The binder covers a mostly greasy groove on the target, lined by strand and loop residues on one side and by two helices on the other, with charged side chains scattered around the rim. The target is a putative pre-16S rRNA nuclease from Bacteroidota, and the binder is a 66-residue minibinder that lays its first and third helices across that groove. Everything here, structures and outcomes alike, comes from computation; nobody has tested any of these effects at the bench.

Target sequence: MGRILAIDYGLKRCGIAVTDVLGMIPGGLCTVATYTLEKFLSDYIAKEPIDLILVGYPRQMNGQESESMAKIRPFVEKLKKKYPDIPVEYEDERFTSVLAQRSIIEAGIPKMKRRNKGLVDEVSAVIILQSYLERKDYRSSF

Starting binder, the first template: QELSPEENLRLQEKLIEAFRQGKVQTFDDFKQFLKDQGVKEGSFAFVNMVLVFERLLKLKRRALAQ

The predicted pose of the binder on its target:
């Protein structure tokens, strides 16, 4: 068993989250500048077994693709080519930023800290993982 | 003071183990656990561990419901 890794891809910053080695418990890992993302992933995948990479799939509320997909799609295709043995999937994140901010508020984080963009990005990546795991948990129920 | 990715993973593993052993069961236990690890409330690490703890509670509730 290996970890599941999720990326909240942004134009300037990417939030990163991973599960435990059993693929059950998501947690925030870090936030990196987008231009460093490929190096970070290369270093991390060399050290840790990764079974699945999830990339947030930003859509407008009407279901149409966002303009940021022009950056995300080439990145995902590059990942698939570089790591052919690791599945790369999109996860719908239309509501992820709102849910991330709600989770930060519910955790009791002071108002000044709630505006930290890196924290929002990291929490958003965890929510991407949580969404996937809840879909997986549903399918495993018979 | 932000943790490295490796320090974040180690902290997550310690919390998971403490939860499994019953040493961390309540939110007060969780806060004390993080304080003992040198993690301040309001840090990135604290928020990440809240999310881990909430997932652990959810999994425990599902196991008890089955």
């Amino acid at each position: 068993m290996g970890r599941i890794l999720a990326i909240d891809y942004g134009l300037k910053r990417c939030g990163i989250a991973v599960t435990d080695v059993l693929g059950m418990i998501p947690g925030g890992l870090c936030t990196v500048a987008t231009y460093t993302l490929e190096k970070f992933l290369s270093d991390y995948i060399a050290k840790e077994p990764i079974d699945l990479i999830l990339v947030g799939y930003p859509r407008q509320m009407n279901g149409q693709e966002s303009e940021s997909m022009a950056k995300i799609r080439p990145f995902v295709e590059k990942l698939k080519k570089k790591y052919p043995d690791i599945p790369v999937e999109y996860e719908d994140e239309r509501f992820t930023s709102v849910l991330a901010q709600r989770s930060i508020i519910e955790a009791g984080i002071p108002k000044m800290k709630r505006r930290n963009k890196g924290l929002v990005d990291e929490v958003s990546a965890v929510i991407i993982l949580q969404s996937y795991l809840e879909r997986k948990d549903y399918r495993s129920s018979f | 003071q932000e943790l490295s990715p490796e320090e974040n993973l180690r902290l997550q593993e310690k919390l998971i183990e403490a939860f499994r052993q019953g040493k961390v069961q309540t939110f007060d236990d969780f806060k004390q656990f993080l304080k003992d690890q040198g993690v301040k409330e309001g840090s990135f690490a604290f928020v990440n561990m809240v999310l881990v703890f909430e997932r652990l509670l959810k999994l425990k509730r599902r196991a008890l419901a089955q």

In the starting model, helix 1 of the binder runs along target residues L29, C30 and Y44, with E13 paired to the target's R3. Helix 3 sets F44, V47 and L51 against the target helix around L119, V123 and V126, while L56 and L59 rest on I25. Each variant below is compared with the template at that moment, and a variant becomes the new template only if I say so.

The first variant makes two swaps on helix 3, L56Y and K58R, and is predicted to weaken binding. In the template, L56 sits against the target's I25 and K58 pairs with E134. The variant gives no reliable pose, so its new contacts can't be read. A polar hydroxyl arriving at a greasy contact may be part of it, since K58R at least keeps its charge. The template stays.

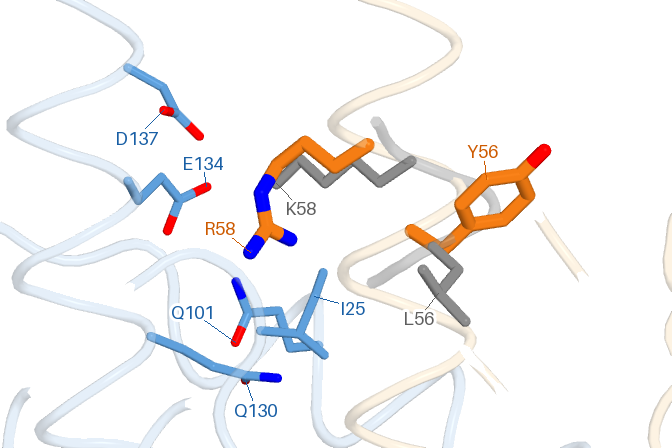
Close-up of L56Y and K58R with target residues I25, Q101, Q130, E134 and D137; the old side chains are gray, the new ones orange and the target blue. Dashes in these pictures mark polar contacts in a single prediction; the discussion ignores those that don't recur across predictions.

Next comes a single swap on helix 1, L9Q, which is expected to be a far stronger binder and becomes the template. L9 touches R3, L29 and Y44 on the target. Q9 still touches L29 and Y44, adds V18, and gains an H-bond to Y44. The likely reason is that a polar side chain can satisfy the tyrosine's hydroxyl, which leucine cannot.

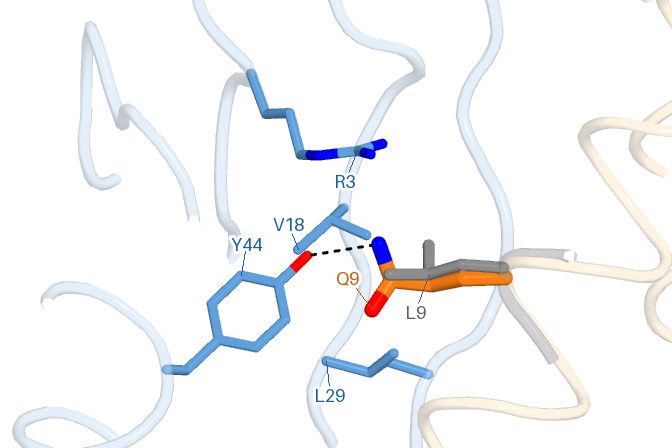
Close-up of L9Q with target residues R3, V18, L29 and Y44.

With N48Y and K58N, both on helix 3, the modelled interface deteriorates badly, so the template holds. N48 packs on the target's G28 and H-bonds to E122, and K58 pairs with E134. No trustworthy pose comes back. K58N removes a charge that has an acidic partner, and N48Y puts a bulky ring beside a glycine; either could hurt, and the pair can't be separated.

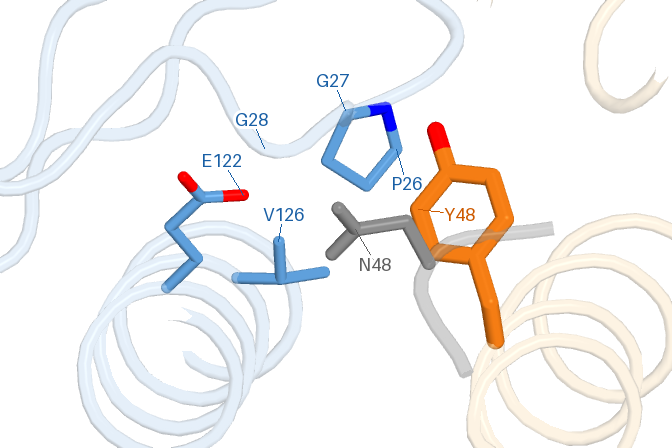
Close-up of N48Y with target residues P26, G27, G28, E122 and V126.

F44V and L51I, again on helix 3, make a variant that is predicted to bind far more weakly, and it is dropped. F44 packs on N116 and L119, L51 on V123 and V126. The model loses its confident pose here too. Valine is smaller than phenylalanine and has no ring, so lost contact area is a fair guess, but the swaps came together.

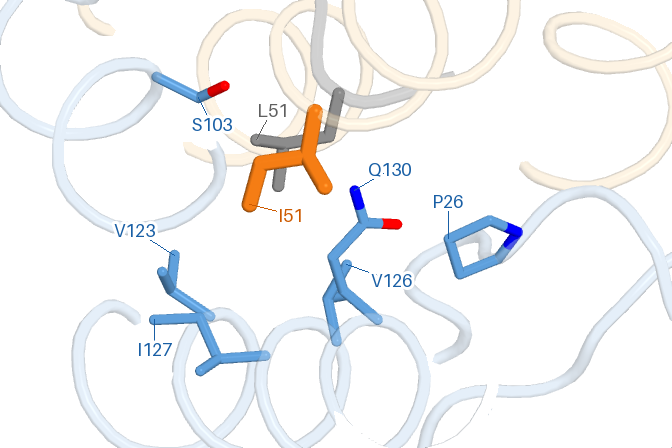
Close-up of L51I with target residues P26, S103, V123, V126, I127 and Q130.

Now G42A, in the loop before helix 3, is combined with F44N. This variant is expected to be a much weaker binder, and the template is kept. A42 gains a contact with the target's P110, where G42 only grazes I109, P110 and K113. N44 keeps L119 but loses N116. Trading a large aromatic for a small polar group on a greasy patch probably costs more than the extra methyl returns.

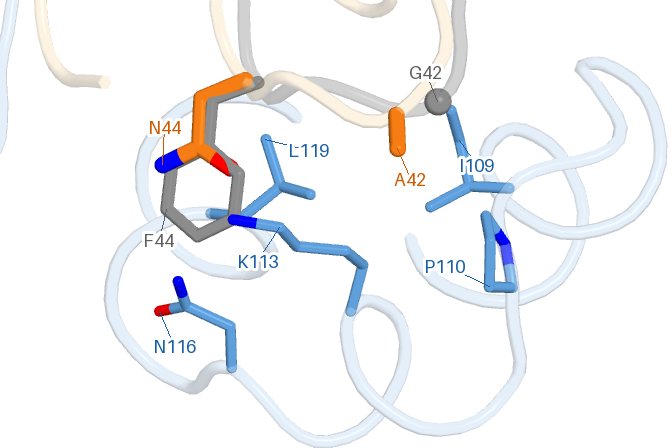
Close-up of G42A and F44N with target residues I109, P110, K113, N116 and L119.

E13R on helix 1 and N48F on helix 3 together are predicted to weaken binding, and the template doesn't change. E13 lies near the target's R3, while R13 finds no lasting partner, plausibly because like charges repel. F48 does pack on E122, V123 and V126, but the H-bond to E122 goes. The whole pose also shifts, and P5 and N8 lose their hold on L29, so no single contact explains the result.

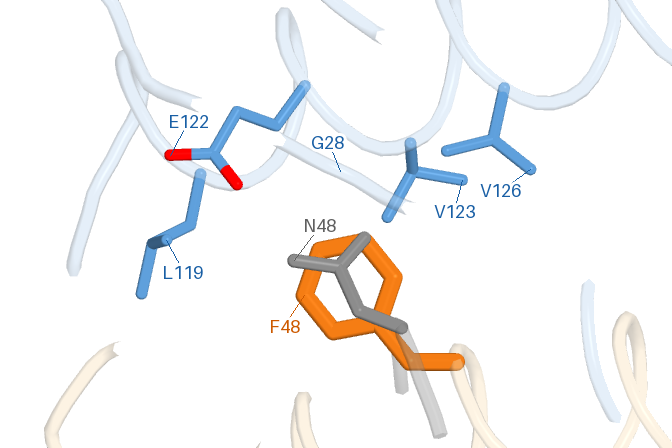
Close-up of N48F with target residues G28, L119, E122, V123 and V126.

L51A is a swap on its own, and the modelled interface deteriorates severely; the template stands. L51 fills the space against V123 and V126 on the target helix. Alanine is much smaller and probably leaves that greasy contact unfilled, and no confident pose emerges. Because nothing else changes, this loss belongs to position 51.

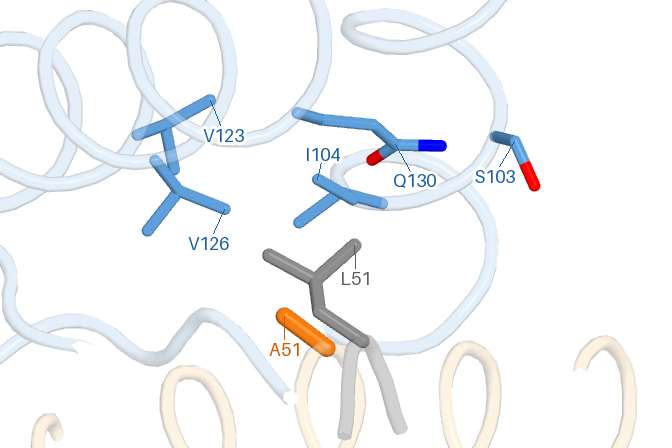
Close-up of L51A with target residues S103, I104, V123, V126 and Q130.

The variant with E6M on helix 1 and E54K on helix 3 is predicted to strengthen binding, and it becomes the template. Neither glutamate has a steady partner beforehand. M6 now packs on the target's Y44, and K54 forms a salt bridge with E106. Both gains make chemical sense, greasy against aromatic and plus against minus, though their shares can't be split. Nearby, Q9 also picks up an H-bond to E48.

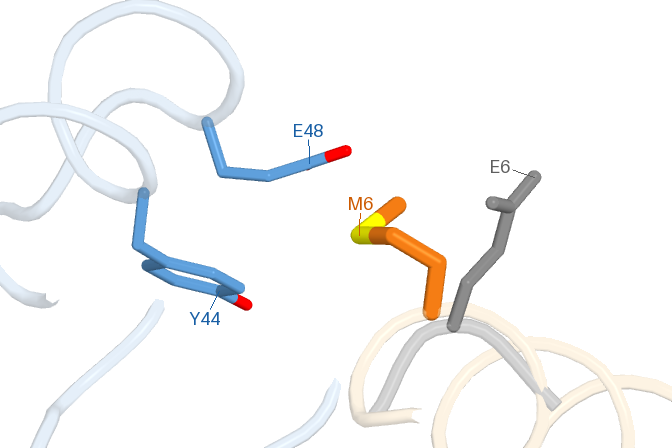
Close-up of E6M with target residues Y44 and E48.

E41D, in the loop before helix 3, leaves predicted binding about where it was, and the template is not replaced. E41 has no steady contact, and D41 merely grazes the target's K113. The charge is the same and little is touched, so a flat result is unsurprising.

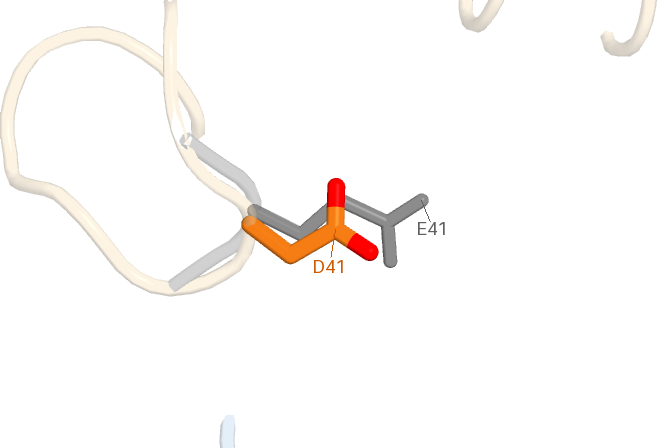
Close-up of E41D, with no target residue near enough to be drawn.

Q12M on helix 1 plus R55E on helix 3 gives an expected stronger binder, and this variant is the new template. Q12 gives up an H-bond to the backbone of I25, and M12 only brushes the residues around it. R55 gives up its salt bridges with the target's E134 and D137, and E55 pairs with R139 instead, despite sitting near the like-charged E134. E13 also regains its salt bridge with R3. The contacts show a trade rather than a clear gain, so the reason stays open.

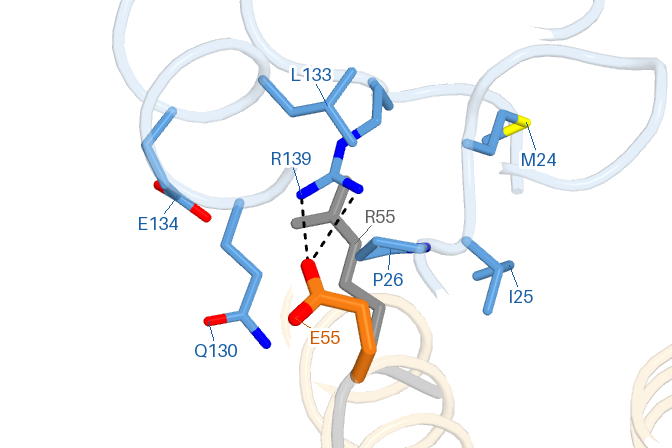
Close-up of R55E with target residues M24, I25, P26, Q130, L133, E134 and R139.

Two helix 1 swaps follow, E13W and R20S, and they are predicted to weaken binding greatly; the template remains. E13 loses its salt bridge with R3, and W13 just skims V21. The binder's R20 pairs with the target's D20 and packs on F142, whereas S20 reaches neither. Losing two charge pairs at once is the likely cause, with no way to rank them.

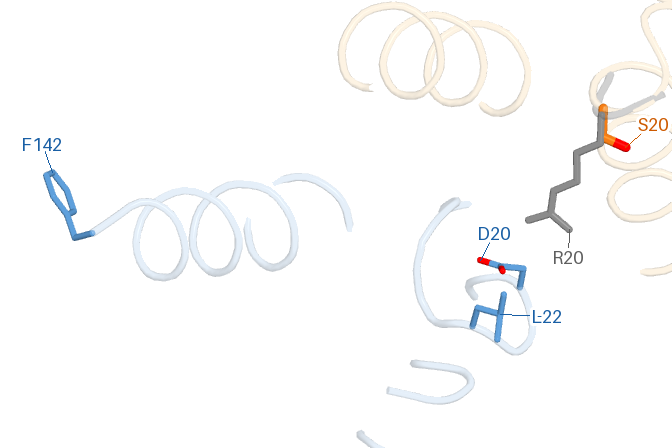
Close-up of R20S with target residues D20, L22 and F142.

M6F and R20L, also on helix 1, are expected to make a weaker binder, so the template carries on. M6 packs on Y44, but F6 packs on K47 instead. L20 has no steady contact, and F19 and L56 both lose F142. Leucine can't replace arginine's charge next to D20, which may explain part of the drop.

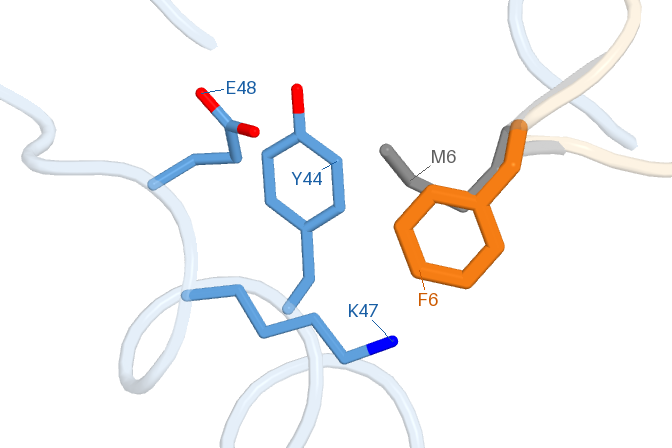
Close-up of M6F with target residues Y44, K47 and E48.

E13D on helix 1 with K54L on helix 3 is predicted to weaken binding, leaving the template as it is. D13 keeps the salt bridge with R3. K54 loses its own with E106, and L54 touches nothing steadily. That missing charge pair is the visible loss, though the shorter acid at 13 isn't cleared by this test.

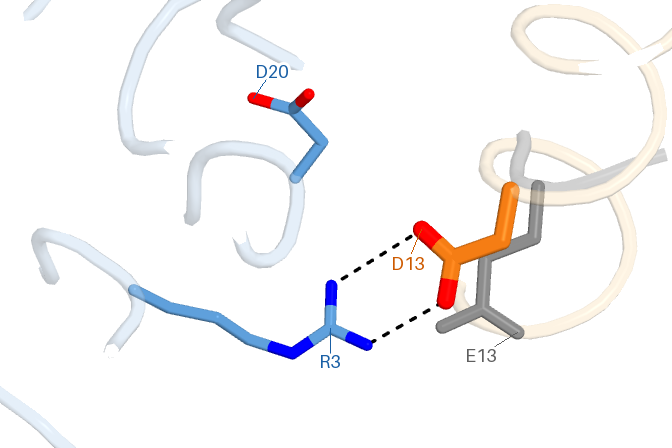
Close-up of E13D with target residues R3 and D20.

For V52F alone, on helix 3, the modelled interface deteriorates, and the template survives. V52 only grazes I25, P26 and G27, while F52 packs on all three. Yet N48 drops its H-bond to E122 and L51 comes off V126. The larger ring perhaps wins its own contacts by disturbing its neighbors'.

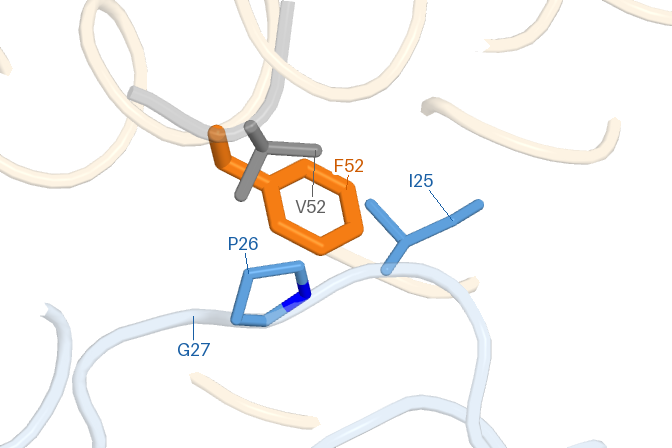
Close-up of V52F with target residues I25, P26 and G27.

L56K and A63K, both on helix 3, are expected to bind far more weakly, and the variant is set aside. L56 packs on I25 and F142; K56 barely meets I25. A63 grazes S140 and F142, and K63 touches nothing steadily. F19 and L59 lose F142 as well. Putting charge into a greasy cluster is the probable fault.

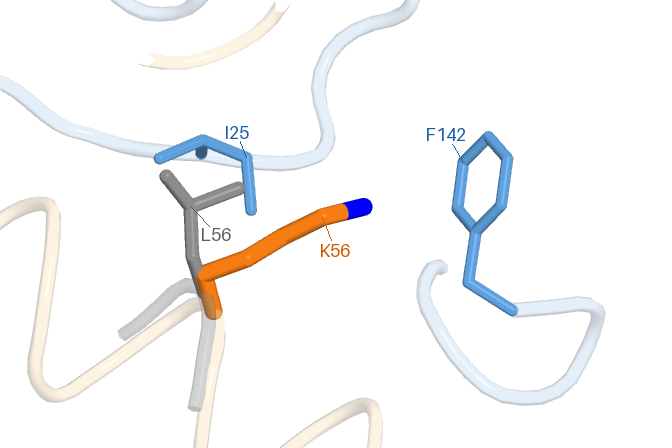
Close-up of L56K with target residues I25 and F142.

R20I on helix 1 and L59D on helix 3 are predicted to weaken binding, so there is no new template. I20 loses both D20 and F142. L59 packs on I25, R139 and F142, and D59 just grazes M24 and I25. An acid is a poor match for those greasy partners, and isoleucine can't pair with an aspartate; both may contribute.

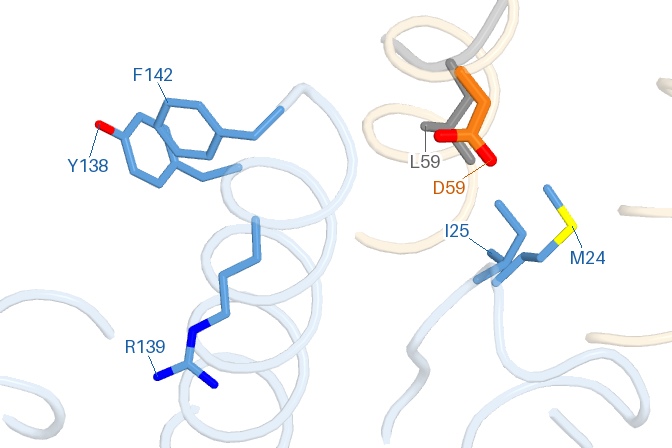
Close-up of L59D with target residues M24, I25, Y138, R139 and F142.

N48R and L59I, both on helix 3, come out level with the template in predicted binding, and the template is retained. R48 swaps the H-bond to E122 for a salt bridge with it, and I59 keeps all of L59's partners. Chemistry of the same kind is preserved at both places, which fits the flat result.

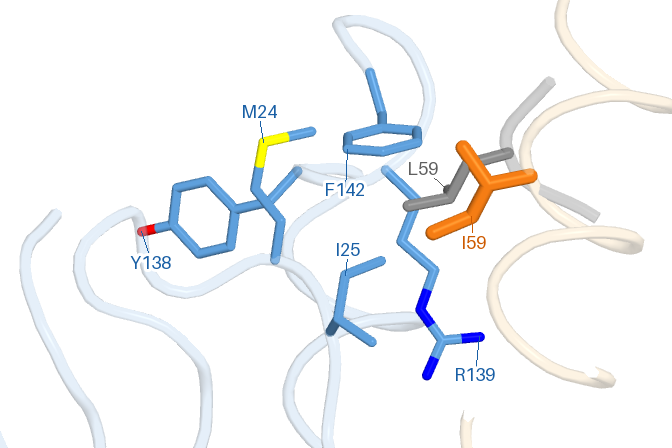
Close-up of L59I with target residues M24, I25, Y138, R139 and F142.

Q9L, on helix 1, is predicted to weaken binding, and the template stays put. Q9 H-bonds to the target's Y44 and E48; L9 packs on R3 and E48 but can make neither H-bond. The loss of polar pairing is the simplest reading.

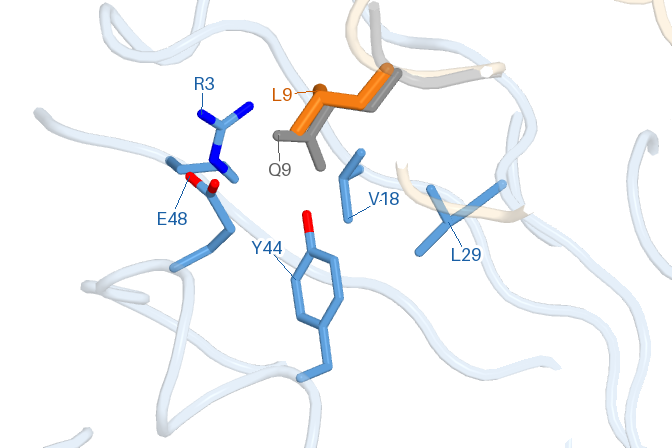
Close-up of Q9L with target residues R3, V18, L29, Y44 and E48.

So the best design overall is the template from the Q12M and R55E variant, which also carries L9Q, E6M and E54K. It is predicted to bind far more strongly than the starting binder.

Final sequence: QELSPMENQRLMEKLIEAFRQGKVQTFDDFKQFLKDQGVKEGSFAFVNMVLVFKELLKLKRRALAQ

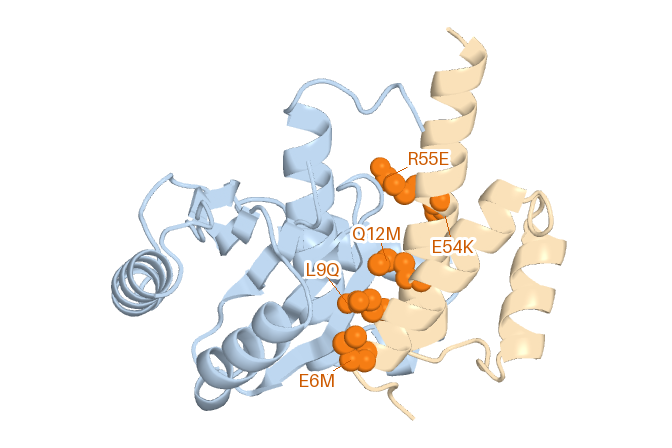
The whole final complex, with the target pale blue, the binder pale orange and the side chains that differ from the start shown as orange spheres.

What does this target want from a binder? The predictions favor a greasy core on helix 3. Keep leucine at 51 against V123 and V126, since alanine alone is very costly. Keep a large aromatic at 44 by L119; valine and asparagine both do badly there, though each came with a second swap. At 56 and 59, facing I25 and F142, stay greasy: charge appears only in losing variants, while isoleucine at 59 seems tolerated. Leave 52 small.

Around that core, match polarity. Position 9 wants a polar side chain that can H-bond to Y44, and it is the best-supported lesson, because leucine looks worse in both directions. Position 48 should engage E122 through a polar or positive group; the aromatic swaps there sit in losing variants. An acid at 13 suits R3, and positive residues at 20, 54 and 58 suit D20, E106 and E134. Those charge lessons are softer, as every test of them was paired. Methionine at 6 and 12 and glutamate at 55 belong to improved variants, but their separate worth is unknown. Above all, avoid burying charge near I25 and F142, or leaving the target's charged rim without partners.